Reading the interface between a minibinder and PCu(A)C

The binder in this study covered a patch of beta strands and neighboring loops on the copper chaperone PCu(A)C from Shimia, where small and hydrophobic side chains lay beside acidic ones. Every structure and binding effect described here is a prediction, however plausible, and none was measured.

Target sequence: MITRRAFILAGLATPLAAAAHDGHSHLPVTVAAEGRIVRGGGVVVTLTTFNSTHAPVTLSGVAVQGAEVTAFAPVLVAPGSVNEAEIHLGFQGDVPKSFFITLDFGDQGNGPVAVVM

Starting binder, 69 residues in two helices: QVESLERRREQVQKNLKIVQQYQARWRREQARSGGGDADRERQRRVQRAFRRMLRIFALQLAAADLAQQ

Predicted structure:
Amino acid sequence: MITRRAFILAGLATPLAAAAHDGHSHLPVTVAAEGRIVRGGGVVVTLTTFNSTHAPVTLSGVAVQGAEVTAFAPVLVAPGSVNEAEIHLGFQGDVPKSFFITLDFGDQGNGPVAVVM
Amino acid sequence: QVESLERRREQVQKNLKIVQQYQARWRREQARSGGGDADRERQRRVQRAFRRMLRIFALQLAAADLAQQ
């Protein structure tokens, strides 16, 4: 049985995403994102992060236009290390073929990453 | 916009290069390491993560190339 959550969060505040033009992110680390649809109709994004710098970074928040973030925990990525984290989403409508996840590394940077489905 | 697509492609290419360079370095370090079971499991997890990143970046480059047709 597939359960969908009809929760509207991204529809309230996305003017910056529309005006930013893709690829203008200041991410402090290398990030790849892949998504899959799971039982219940939700989406899980696997976020793979590689920190090639000499300083730790913390992923403190995420957001997706048109979806509610239903599970997320902050992630610390040590220097020279790789991390894999799962983020759970509930889209208000059909799951898009592709979408962006905005990552917030606090004062270390933020920006969108394309999610491959 | 064309400029946005070009910048995205360039960023993905830079990301790909970074991961490829570190993956090669990581393999050399694995060949020298004699760790236990926990270390081997960590090494497998790291290798899987790098492979996933490379696959995703390759898919993103292919999609960018198709969008320019």

Each candidate was built on the current lead, at first the starting binder, and compared with it. Target residues are always labeled as such, and all others belong to the binder.

The first candidate combined R7S and V19P in the first helix. R7 had hydrogen-bonded to target H24, while V19 only grazed target T30. The pair underperformed badly in silico. S7 made no steady contact, and N15 lost its packing on target T30. Proline lacks the backbone NH that a helix needs, so distortion may have compounded the lost hydrogen bond.

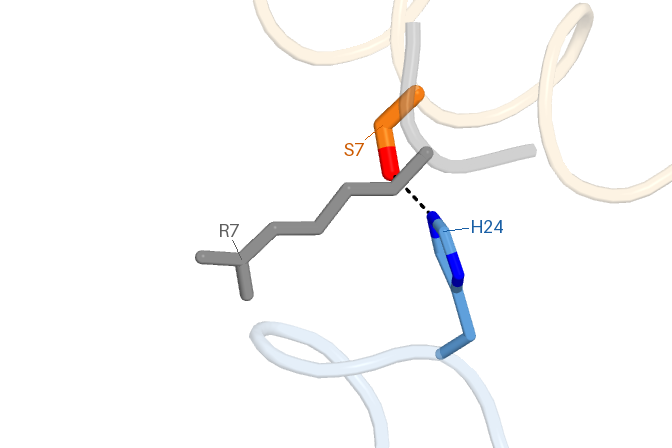
R7S beside target H24, with the old side chain in gray, the new one in orange and target residues in blue. Throughout, dashed lines are the polar contacts of just the one model drawn; the text follows the consensus of the predictions, so the two can differ.

Next came Q1V, at the free N-terminus, and R55E, which replaced the second helix's salt-bridge partner for target E34. Predicted affinity was lower. Neither new residue held a contact, and the likely cost was putting a negative charge where a positive one had paired with glutamate.

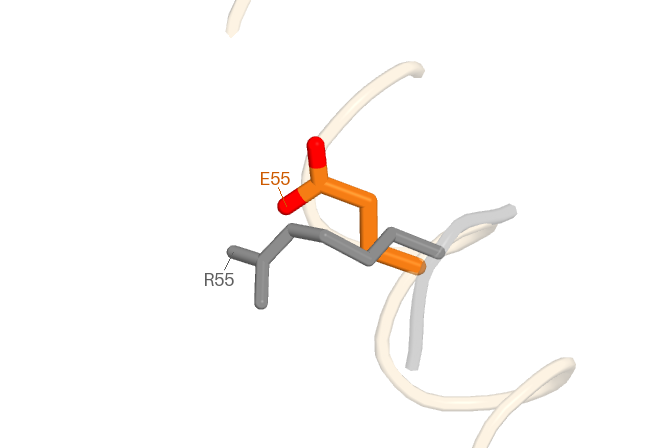
R55E, with the old binder laid onto the new pose and no target residue near enough to draw.

R8N, I18S and I56W changed residues that had rested on target F100, on target F50, and on target A32, E34 and V116, respectively. The combination was predicted to be strongly deleterious. W56 hydrogen-bonded to the backbone of target A33 and A114, but N8 and S18 lost contact, the binder shifted, and F57 left target V31 and A32. The bulky ring may have displaced existing packing.

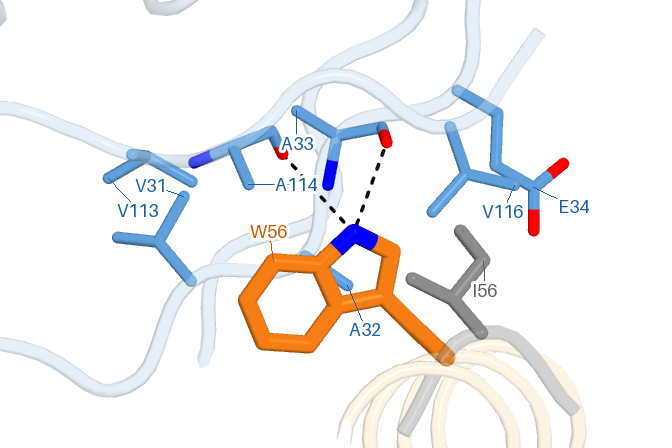
I56W with target V31 to E34, V113, A114 and V116.

V46T and F57G altered the second helix, where V46 met target V82 and F57 lay across target T30, V31 and A32. Predicted affinity was far lower, and no reliable binding mode emerged. Glycine removes the ring and favors helices poorly, a plausible cause, though the more polar T46 may have contributed.

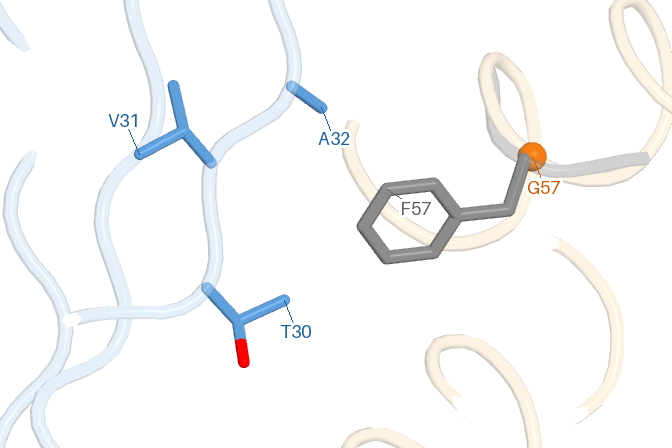
F57G with target T30, V31 and A32.

Another candidate paired Q1N, at the free end, with N15L, at a residue that sat against target T30. This was predicted to be neutral, and the lead stayed. L15 only brushed that threonine, suggesting little hydrophobic surface there for leucine to bury.

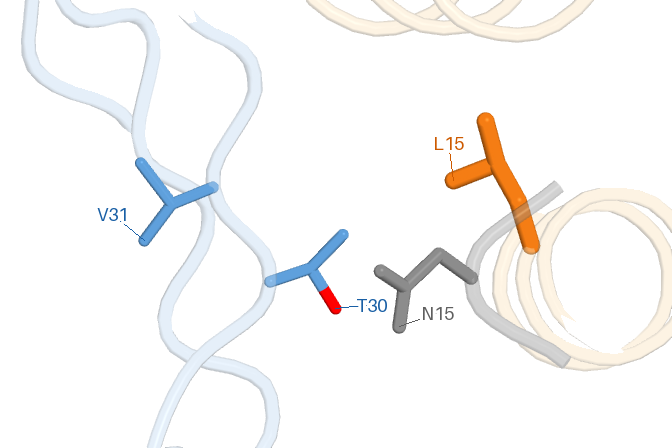
N15L with target T30 and V31.

Q1S changed the terminus again, alongside A49L in the second helix, where alanine had touched target V82 and E84. This candidate outperformed the starting binder in silico and became the current lead. L49 kept those contacts and reached target T48 and N83, while R52 gained a hydrogen bond to target T48 and Y22 one to the backbone of target S52. With S1 touching nothing, the likeliest explanation was that leucine filled space alanine had left empty.

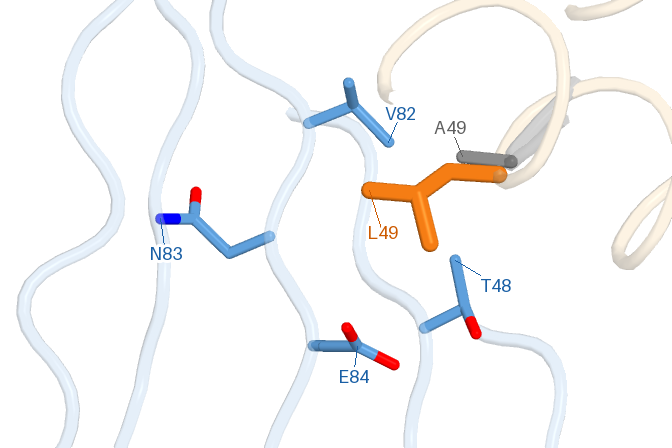
A49L with target T48, V82, N83 and E84, the old binder laid onto the new pose.

I18T changed a residue lying against target F50, and E41D one with no steady contact. Predicted affinity was essentially unchanged, so neither was kept. T18 still met the phenylalanine, perhaps because threonine shares isoleucine's branched shape.

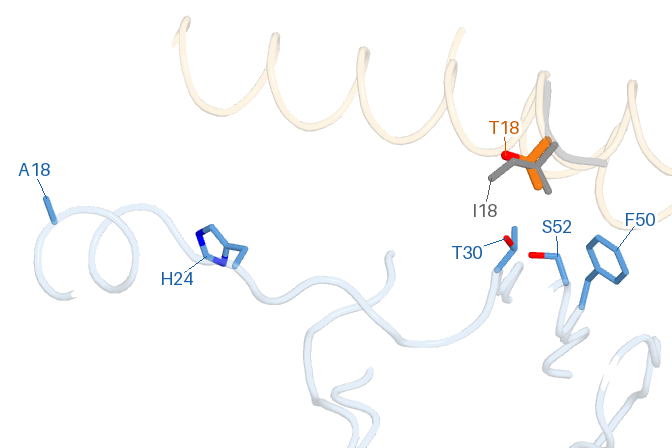
I18T with nearby target residues, including T30, F50 and S52.

R25H and E29D, both without target contacts, were tried with R52N. R52 had a hydrogen bond to target T48 and a salt bridge to target E84. The trio underperformed the current lead in silico by a wide margin. N52 made neither interaction, and the binder moved. Asparagine was probably too short, and it has no charge to offer glutamate.

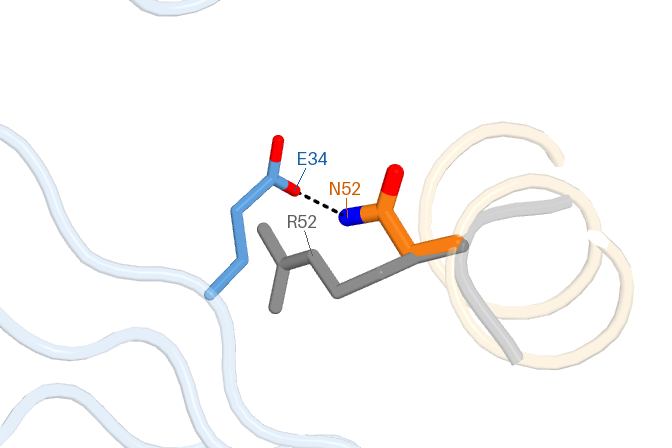
R52N near target E34, with the old binder laid onto the new pose.

V46A and L49Q both affected packing on target V82, with L49 also covering target T48, N83 and E84. They were predicted to be deleterious. A46 hardly reached the valine, Q49 retained only target V82 and E84, and R52 lost its hydrogen bond. This patch seemed to prefer more hydrophobic bulk.

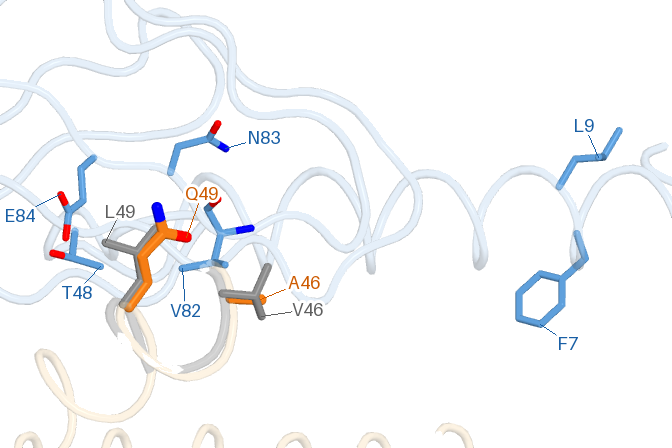
L49Q and V46A with target residues including T48, V82, N83 and E84.

R8K changed a residue now only skimming target F100, while F57W enlarged the ring over target T30 to A32. Predicted affinity came out lower. W57 kept that footprint and added a hydrogen bond to the backbone of target V31, but the binder shifted. The contacts alone did not explain the decline.

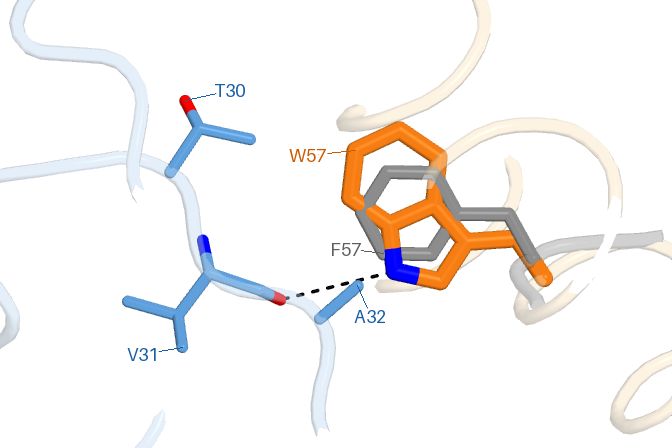
F57W with target T30, V31 and A32.

L49I, F50M and L59Y followed, all in the second helix. L49 had covered target T48 and V82 to E84, binder F50 had touched target F50 and V82, and L59 had grazed target V116. The set performed on a par with the current lead in silico and was not adopted. I49 preserved leucine's contacts, M50 made no steady ones, and Y59 settled on target V116. Gains and losses may have balanced.

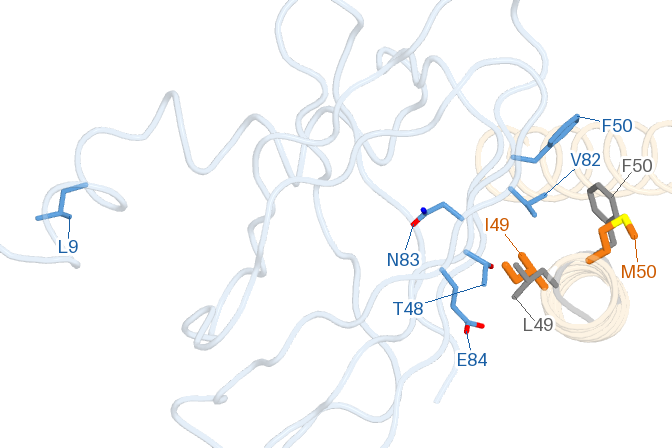
L49I and F50M with target residues including T48, F50, V82 and E84.

Y22L was combined with R42M. R42 had no steady partner, whereas Y22 lay against target F50 and S52 and hydrogen-bonded to the latter's backbone. Predicted affinity was much lower. L22 touched target L16 and F50, and M42 found target F7, but I18 and V46 lost their packing. The new hydrophobic contacts apparently did not make up for the old ones.

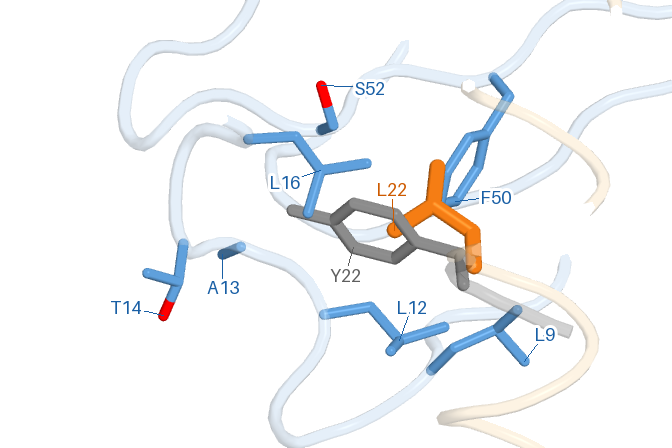
Y22L with target residues including L16, F50 and S52.

Q21N, at a position without contacts, accompanied R52F and F57L. R52 had bonded to target T48 and E84, and F57 had covered target T30 to A32. The mutations were predicted to be severely deleterious, leaving no dependable model of the complex. Losing a charge pair and an aromatic contact together may have been too much.

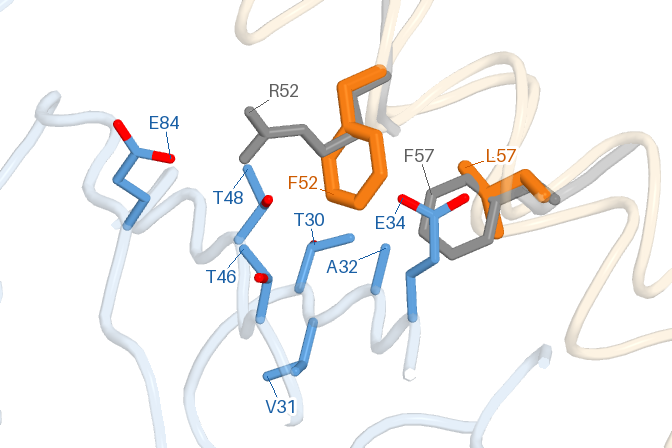
R52F and F57L laid onto the earlier design's pose, with target T30 to A32, T48 and E84 among the residues drawn.

Then came R8F, R42I and F50I. R8 had skimmed target F100, R42 had been free, and binder F50 had touched target F50 and V82. The trio was predicted to be beneficial and became the current lead. In a shifted pose, F8 lay against target L16, Y22 traded target S52 for V82, and R48 formed a salt bridge with target E84. I42 and I50 had no steady contacts. The new hydrophobic pairing at F8 may have helped, but no candidate isolated it.

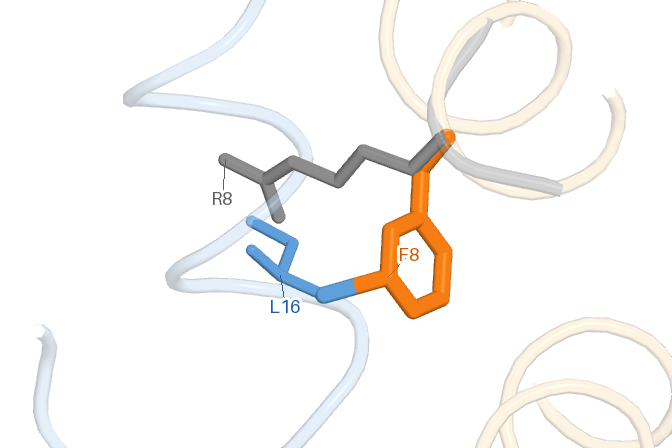
R8F with target L16, the old binder laid onto the new pose.

Q30L, Q60N and A63D changed, in order, a free residue, one on target V116 and one on target L9. This candidate fell far short of the current lead in silico. The binder moved, N60 only brushed target A114 and V116, and D63 lost contact. Shortening the glutamine and placing a charge beside leucine could both have hurt.

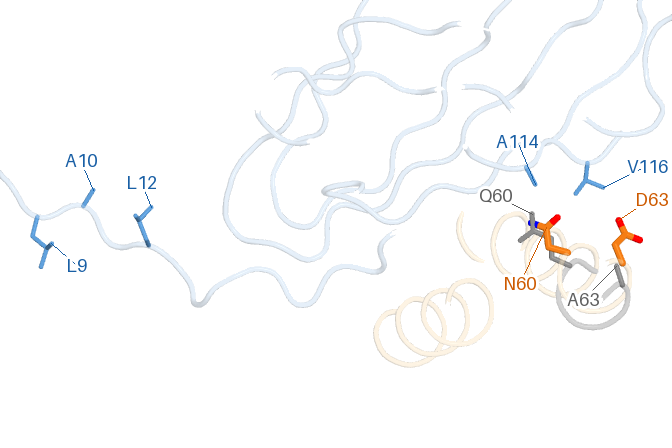
A63D and Q60N with target L9, A10, L12, A114 and V116.

R55I replaced the partner of target E34, and A67Q an alanine resting on target A13. Predicted affinity was sharply lower. Both contacts vanished as the binder shifted, and V46 left target V82. As with R55E, the missing salt bridge was a likely factor, though glutamine may also have fitted poorly in alanine's place.

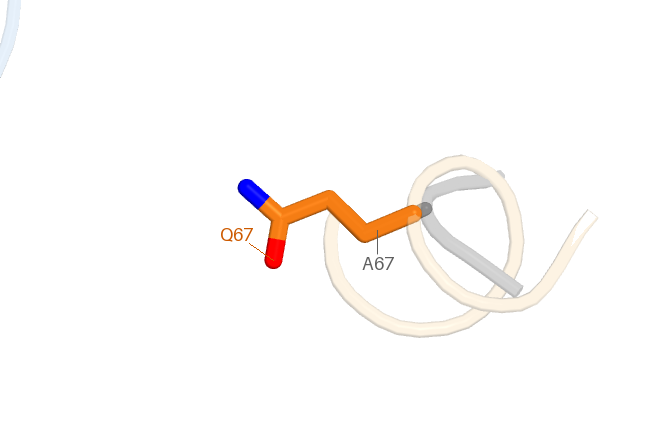
A67Q, with the old binder laid onto the new pose and no target residue within drawing range.

I18T returned with L59E and L66E. I18 had met target F50, L59 had grazed target L9 and V116, and L66 had rested on target L9. The result was predicted to be neutral, and the lead stayed. T18 kept its contact, E59 still brushed target V116, and E66 came away, suggesting that both leucines were peripheral.

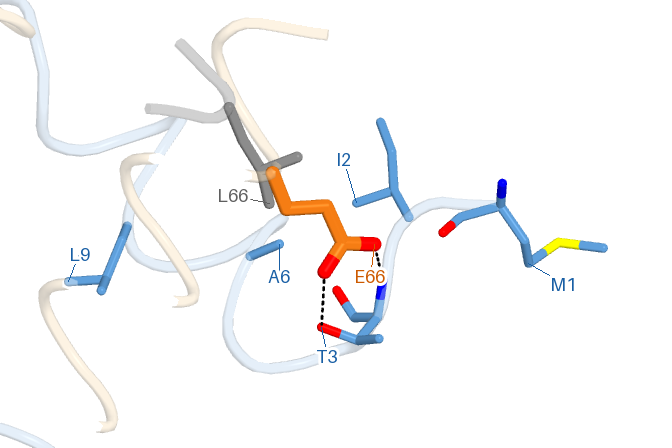
L66E with target M1, I2, T3, A6 and L9.

The best design overall carried Q1S, R8F, R42I, A49L and F50I. It greatly outperformed the starting binder in silico, with a confidently modeled interface.

Final binder: SVESLERFREQVQKNLKIVQQYQARWRREQARSGGGDADREIQRRVQRLIRRMLRIFALQLAAADLAQQ

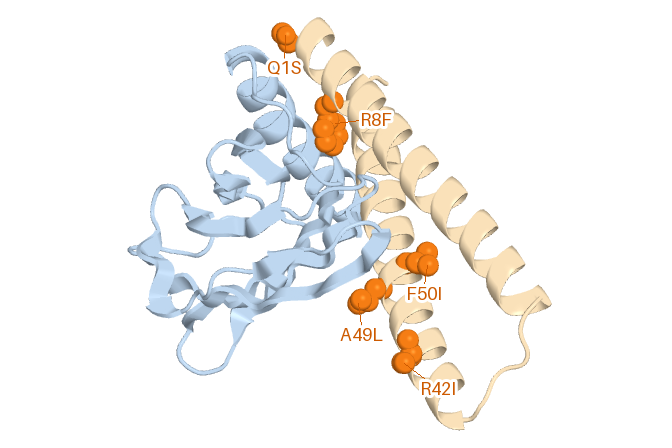
The final complex, with the target in pale blue, the binder in pale orange and side chains that differ from the start as orange spheres.

Against this target, the predictions favored a second helix laid across the strands, with leucine or isoleucine at 49 and valine at 46 around target V82. Phenylalanine at 57 covered target T30 to A32, next to M53, which was never varied, and I56. Arginines at 52 and 55 paired with target E84 and E34. The best design also placed Y22 on target F50, F8 on target L16, and small alanines at 63 and 67 on target L9 and A13.

Most mutations came in groups, so the cautions are inferences. The predictions argued against removing either of those arginines, putting tryptophan at 56, changing F57 or Y22, and introducing proline or glycine within a helix. They tolerated threonine at 18, other hydrophobic residues at 50, and glutamate at 59 and 66.